Side-chain replacements in a minibinder against a Dabb family protein

The target is a Dabb family protein from Flavobacteriaceae.

Target sequence: MKVDSNNFEPTFVHNVYFWLKNPNSEDDKKVFKTSLRKFLDASKYANTNFIGVAPNATRDVVDGSFTFSLLVSFTSVENQQKYQDEEAHLTFIEESAHLWDKVVVYDSTTI

Starting binder sequence: GKSIEEIFRETVREIPNATMKELLEMFLEIAEENGMSVEELIEELEAILKSGSIVDEMDRMILKALIHMVKKYLAALNQ

Predicted starting complex, target first:
């Protein structure tokens, strides 16, 4: 039976943008992506996730300066808080923080 | 002497060539030099986090991970 895959109705969305110190290092990008994927696959509280890169865009309103983006959805604010303290999340920070130059977080709740 | 919070603020911005393991080792050395137990170091770091004085999200993430690593270090000592 077919599940409606178009129904994206999260309560809370967590958007994170990472700038790496060496954004052109393929080795650094591989370490970062591998560690982040491992964390997200292990998370018990993240509902859905998306890892992205800046697109090739030229419009001024498009800020493409980041190295990686992360979107994580949650069914509740409580789950977002639990996600922050998960062992896997802390391990991701442990493995990758030396690669980071800047991190910006935009959290949103549903209207 | 400098407080643990002051040392954290100074060092978190210098991680360009340092791993979290190197940061852990530095804080363990500082604790030892000041006669501070590992348990006391954890308490100081947790107090800093709870106080809200560290507002930058990257710095907060690093502090949380550092606390976790010190706790893992303490647990390993008891094996």
């Amino acid at each position: 039976m077919k599940v409606d895959s178009n129904n994206f109705e999260p309560t809370f969305v967590h958007n994170v943008y990472f700038w790496l110190k060496n954004p052109n290092s393929e080795d650094d990008k591989k370490v970062f992506k591998t560690s982040l994927r491992k964390f997200l696959d292990a998370s018990k509280y993240a509902n859905t996730n998306f890892i992205g890169v800046a697109p090739n865009a030229t419009r001024d309103v498009v800020d493409g300066s980041f190295t990686f983006s992360l979107l994580v959805s949650f069914t509740s604010v409580e789950n977002q808080q639990k996600y922050q303290d998960e062992e896997a999340h802390l391990t991701f920070i442990e493995e990758s923080a030396h690669l980071w130059d800047k991190v910006v977080v935009y959290d949103s709740t549903t209207i | 002497g400098k407080s643990i919070e002051e040392i954290f603020r100074e060092t978190v911005r210098e991680i360009p060539n340092a791993t979290m393991k190197e940061l852990l080792e530095m804080f363990l050395e500082i604790a030892e030099e000041n006669g501070m137990s590992v348990e006391e170091l954890i308490e100081e770091l947790e107090a800093i986090l709870k106080s809200g004085s560290i507002v930058d999200e990257m710095d907060r993430m690093i502090l949380k991970a550092l606390i976790h690593m010190v706790k893992k270090y303490l647990a390993a000592l008891n094996q």

Every structure and effect on binding described here is a computed prediction, presumably a reasonable guess, and none has been measured.

The first trial is E57K. The binder's E57, in helix 4, rests against V105 in a strand of the target. The variant is predicted to bind worse than the starting design, which remains the incumbent. It has no reliable docked arrangement, so there are no new contacts to read. Reversing the charge may be unfavorable here, although a contact with valine does not explain why.

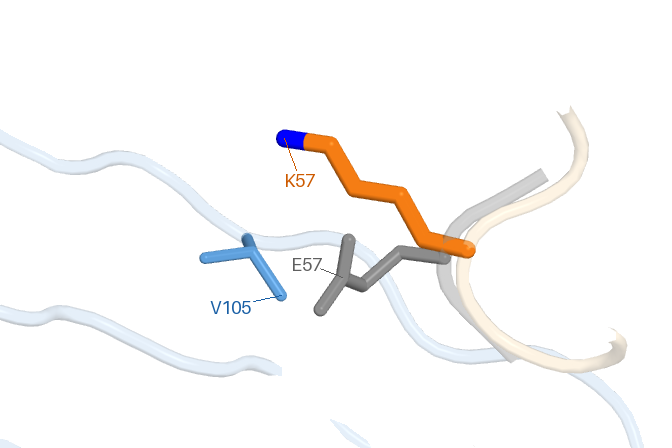
E57K beside target V105, with the old side chain in gray, the new one in orange and target residues in blue. Here and below, any dashes link polar atoms that lie close in one sampled model; a bond that most other predictions lack is treated as absent in the text.

The next trial, H68W, changes a helix 4 histidine that hydrogen bonds to target E87 and touches L90. Predicted binding improves, and this variant becomes the incumbent. Tryptophan gives up the hydrogen bond but lies across E87, L90, T91 and E94 on a target helix. Its broad ring probably gains more by covering the leucine and the nonpolar parts of the neighboring side chains than it loses with that bond.

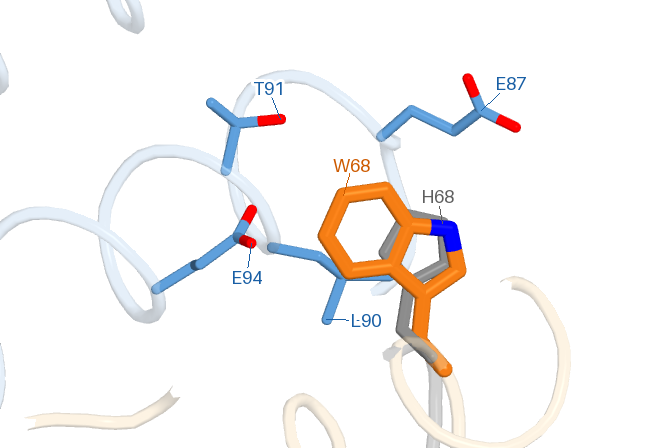
H68W with target E87, L90, T91 and E94.

A65S adds a hydroxyl to a small helix 4 residue that sits against target I93. The variant looks like a far worse binder than the incumbent in the prediction. Serine keeps the I93 contact and hydrogen bonds to the backbone of target L90, while the binder's W68 loses touch with E94. A new hydrogen bond need not be a gain: this one may not repay the cost of burying a polar group beside an isoleucine.

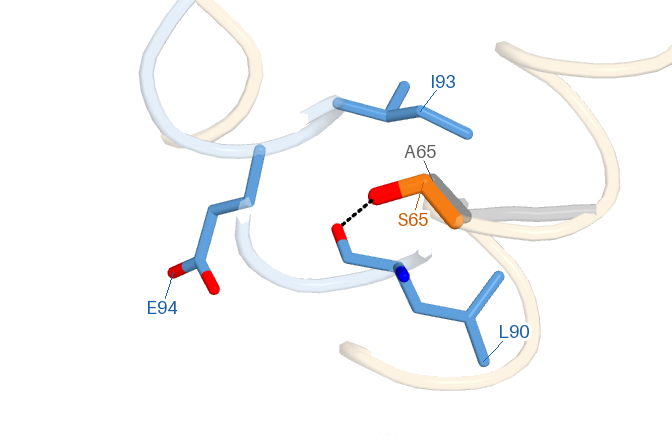
A65S with target L90, I93 and E94.

In helix 2, M20P replaces a methionine that lies against target E94 and A97. The interface is predicted to be much weaker, and no trustworthy pose emerges. Proline lacks the reach of methionine and also restricts the backbone, so either lost packing or a disturbed helix could be responsible.

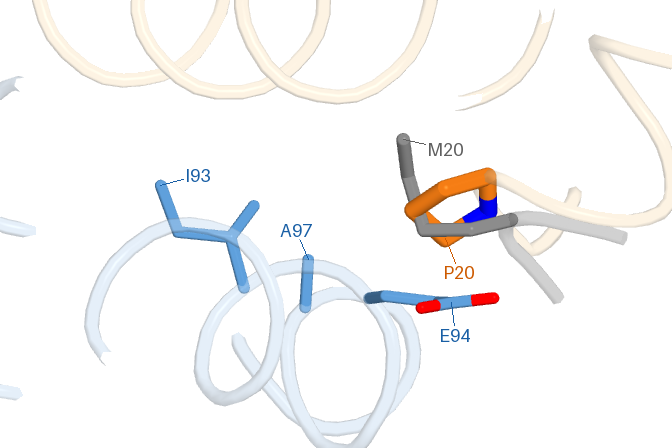
M20P with target I93, E94 and A97.

M69K concerns another methionine touching target E94, this one in helix 4. Computed binding is about unchanged, and the incumbent stays. Lysine keeps the contact and adds a salt bridge to E94, and the binder's K64 pairs with target D85. However, the binder's K72 loses its own bridge to E94, and M20 loses A97. The gains and losses plausibly cancel, with one lysine simply taking over the other's partner.

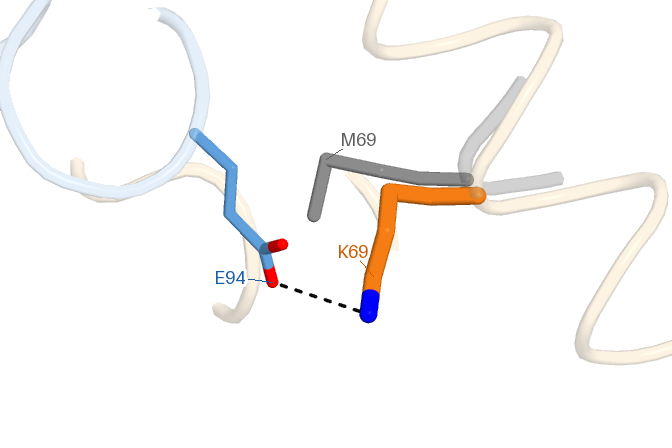
M69K with target E94.

M20F puts an aromatic ring in place of the methionine that meets target E94 and A97. The model makes this a far poorer binder than the incumbent. Phenylalanine touches I93 and E94 but not A97. Elsewhere the binder's I15 picks up target H98, while P16 loses a backbone hydrogen bond to K21, T19 leaves H98 and W68 leaves E94. Such scattered changes suggest that the rigid ring shifts the binder, where a flexible methionine can adapt.

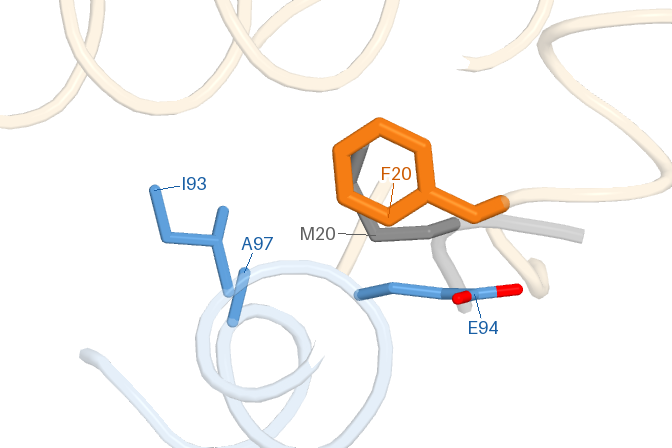
M20F with target I93, E94 and A97.

The next trial combines M20A and M58R. M20 contacts target E94 and A97, while M58, in helix 4, lies along target W100, D101, K102 and V103. Together the replacements are expected to bind worse, and neither is kept. Alanine reaches only E94. Arginine retains W100, D101 and V103 and hydrogen bonds to the W100 backbone, but comes near the like charge of target K21. The binder's E57 gains V103, and K72 loses its bridge to E94. This trial alone cannot apportion the loss between the replacements.

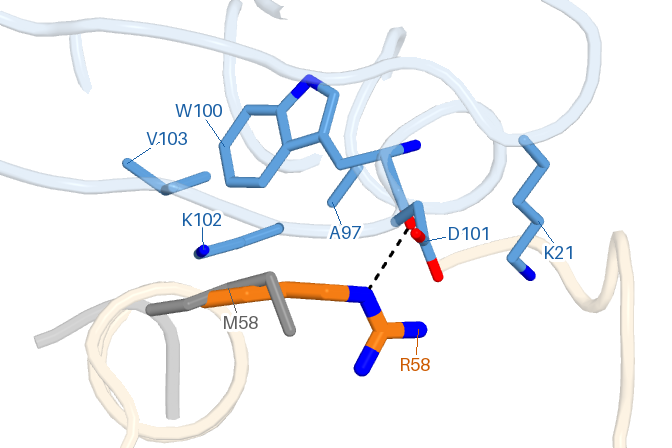
M58R with target K21, A97, W100, D101, K102 and V103.

K72Y replaces the helix 4 lysine that forms a salt bridge with target E94. Predicted binding falls sharply relative to the incumbent, and the variant cannot be placed on the target with confidence. Tyrosine cannot supply the positive charge, and its bulk may also be hard to accommodate, but both explanations are tentative without a pose.

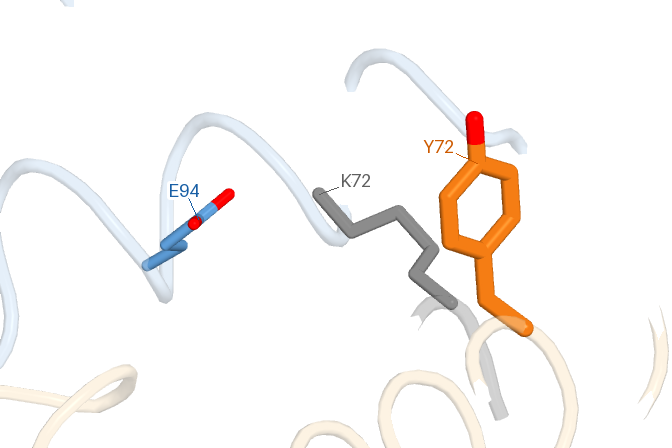
K72Y with target E94.

K64R changes a helix 4 lysine that only grazes target Q84, D85 and L90. This variant looks like a better binder in the model and becomes the incumbent, with W68 carried along. Arginine hydrogen bonds to Q84, forms a salt bridge with D85 and leans on L90. The charge is the same, so the benefit probably comes from the longer reach and the flat guanidinium group, which can engage several partners at once.

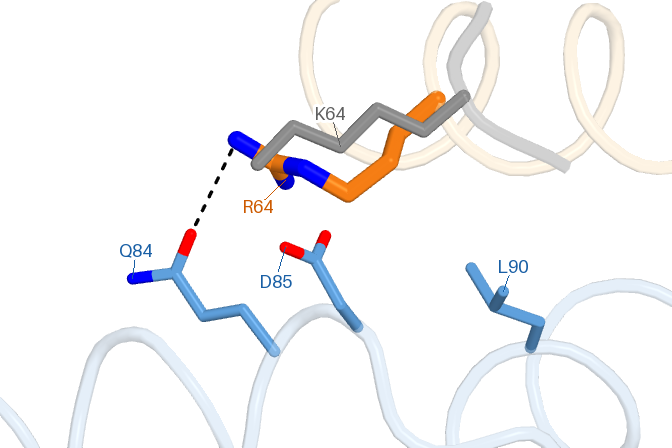
K64R with target Q84, D85 and L90.

A65L and K72E are tried together. A65 sits against target I93, and K72 now makes only a glancing contact with E94. The resulting interface is predicted to bind far worse. Leucine touches L90, I93 and E94, and the new glutamate lies near target E87, another negative charge. The binder's M20 loses E94 and A97, and P16 loses its hydrogen bond to K21. Leucine may wedge the surfaces apart, the glutamate may be repelled, or both may contribute.

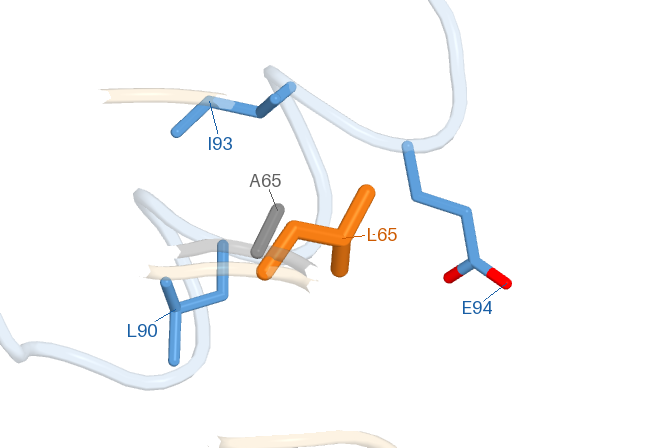
A65L with target L90, I93 and E94.

Another paired trial makes M61Q and R64K. In helix 4, M61 nestles against target I93 and W100, while R64 engages Q84, D85 and L90. The computed effect is a large weakening, with no dependable pose. Returning to lysine undoes an earlier gain, and glutamine brings a polar amide to a hydrophobic patch. Both are plausible costs, but their shares are unknown.

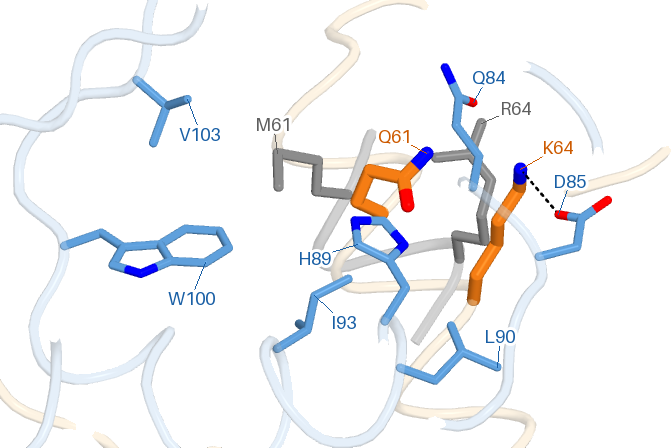
M61Q and R64K with target Q84, D85, H89, L90, I93, W100 and V103.

F27M is next combined with M58R. F27, in helix 2, has no consistent contact with the target, and M58 lies along target W100 through V103. The pair is predicted to bind better than the incumbent and takes its place, so both replacements go forward. M27 also makes no consistent contact. R58 again hydrogen bonds to the W100 backbone and touches W100, D101 and V103, despite the nearby target K21. The binder's E57 gains V103 and I62 gains A97, while P16 loses its bond to K21. Arginine offers the more visible explanation, but M27 could help by adjusting the binder's own packing, and neither is tested alone.

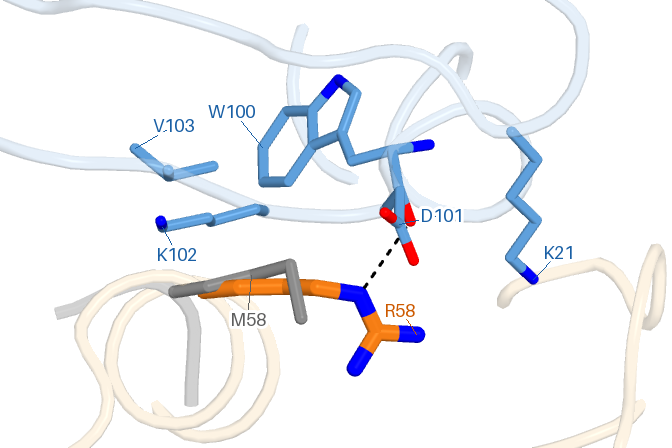
M58R with target K21, W100, D101, K102 and V103.

P16L alters a binder loop residue that now has no lasting contact with the target. The modelled interface binds worse. Leucine restores the backbone hydrogen bond to target K21, so the contacts do not account for the decline. Proline may be useful for holding the loop in shape.

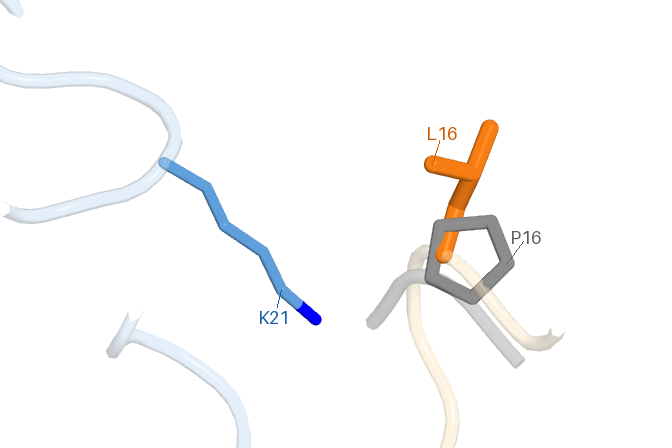
P16L with target K21.

F8L shrinks a helix 1 side chain that makes no steady contact with the target. Predicted binding weakens relative to the incumbent. Leucine makes no such contact either, which leaves an indirect effect, perhaps looser packing among the binder's helices, as the likely cause.

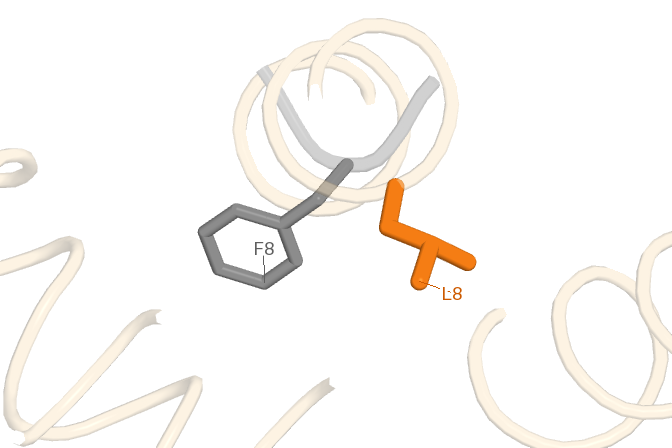
F8L, with no target residue close enough to be drawn.

M69I exchanges the methionine beside target E94 for a branched side chain. In the prediction, it looks like a worse binder than the incumbent. Isoleucine still touches E94, but the binder's M20 loses A97 and W68 loses E94. Since lysine is tolerated here, the position seems to prefer a long, flexible chain, and branching close to the backbone may displace its neighbors.

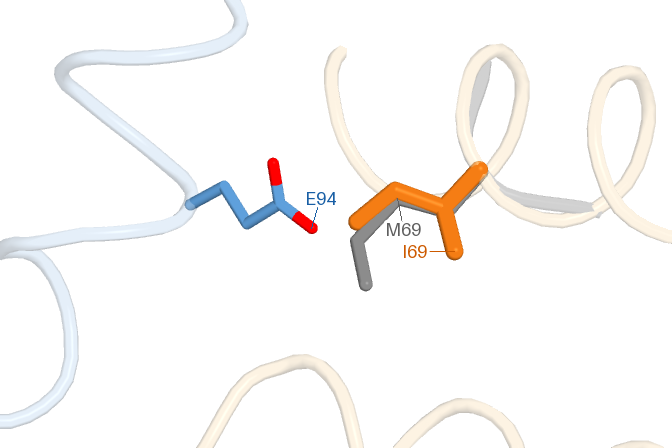
M69I with target E94.

M20A is now tried alone, trimming the methionine that contacts target E94 and A97. The variant is expected to bind far worse. Alanine keeps only E94, and the binder's W68 loses its contact with that residue. This makes M20A the likely liability in its earlier pairing with M58R. With proline and phenylalanine also faring badly, methionine appears to offer a particular combination of length and flexibility.

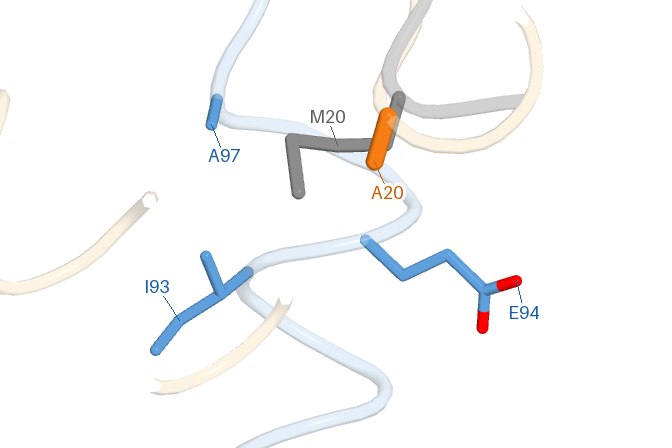
M20A with target I93, E94 and A97.

M61H replaces the methionine set against target I93 and W100. Computed binding is weaker than for the incumbent. Histidine touches the same residues, so the contacts alone do not explain the result. A stiffer, more polar ring probably suits this hydrophobic patch less well, as may also be true of the polar glutamine tried earlier.

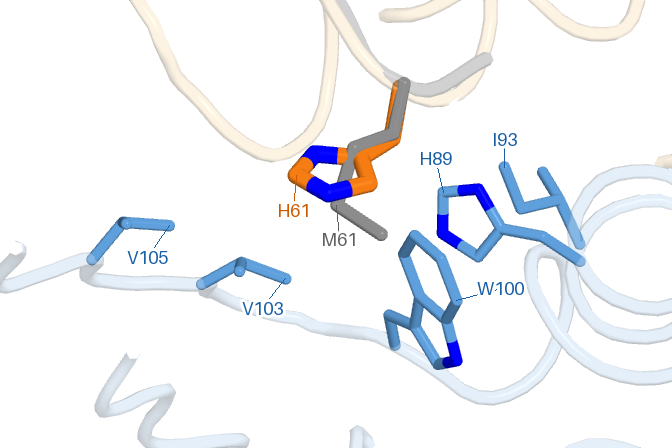
M61H with target H89, I93, W100, V103 and V105.

R58V shortens the arginine that hydrogen bonds to the target's W100 backbone, touches W100, D101 and V103, and sits near K21. The prediction is for a far worse binder than the incumbent. Valine reaches only V103, and the binder's E57 loses V103 and I62 loses A97. P16 regains its bond to K21 and M20 picks up I93, evidently without compensating. Length seems to matter more here than avoiding a nearby like charge, though this does not establish that arginine beats the original methionine.

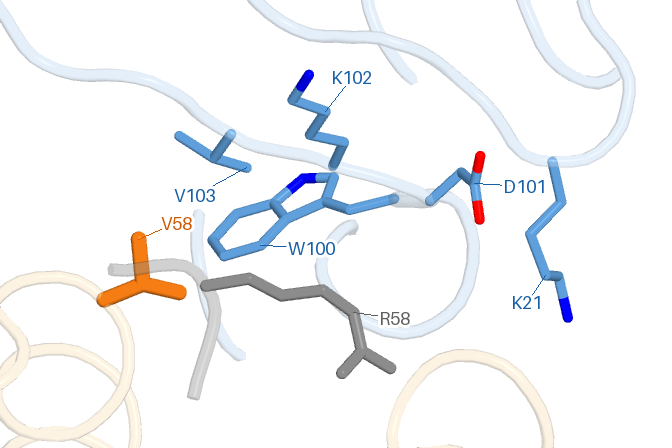
R58V with target K21, W100, D101, K102 and V103.

The best design overall carries F27M, M58R, K64R and H68W. It is predicted to bind far better than the starting design, with a confidently modelled interface.

Final binder sequence: GKSIEEIFRETVREIPNATMKELLEMMLEIAEENGMSVEELIEELEAILKSGSIVDERDRMILRALIWMVKKYLAALNQ

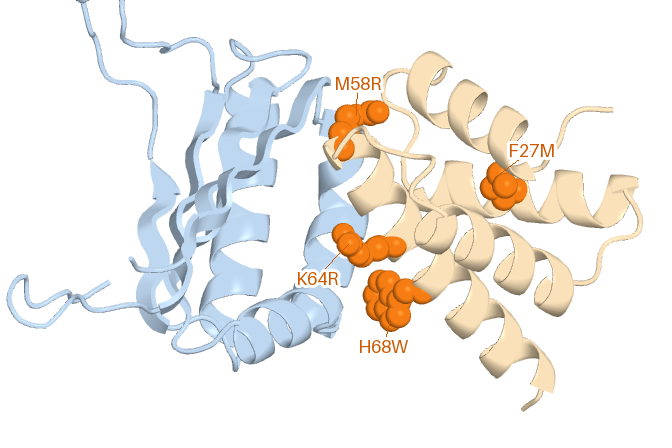
The final complex, with the target in pale blue, the binder in pale orange and the side chains that differ from the start as orange spheres.

The predictions favor a binder that lays helix 4 along the target's helical surface from E87 to A97 and onward over W100, V103 and V105. On the binder, they favor a broad aromatic ring at 68 over target L90 and T91, a small nonpolar alanine at 65 against I93, and flexible methionines at 61, against I93 and W100, and at 20, against E94 and A97. I62 also meets A97, though it is never varied. Position 58 appears to need a long side chain that reaches W100 and D101, and 69 a long, unbranched one beside E94. Glutamate is preferred to lysine at 57. Arginine is preferred to lysine at 64, near target Q84 and D85, although its contacts there are not among the steady ones in the final complex.

The predictions argue against shortening or stiffening the binder's residue 20, putting polar groups at 61 or 65, branching at 69, and trading K72 for tyrosine or, less certainly, glutamate. They also favor keeping F8 and P16, which may support the binder's shape. Against this target, an added hydrogen bond or salt bridge is no assurance of better predicted binding, especially when it comes at the expense of the surrounding packing.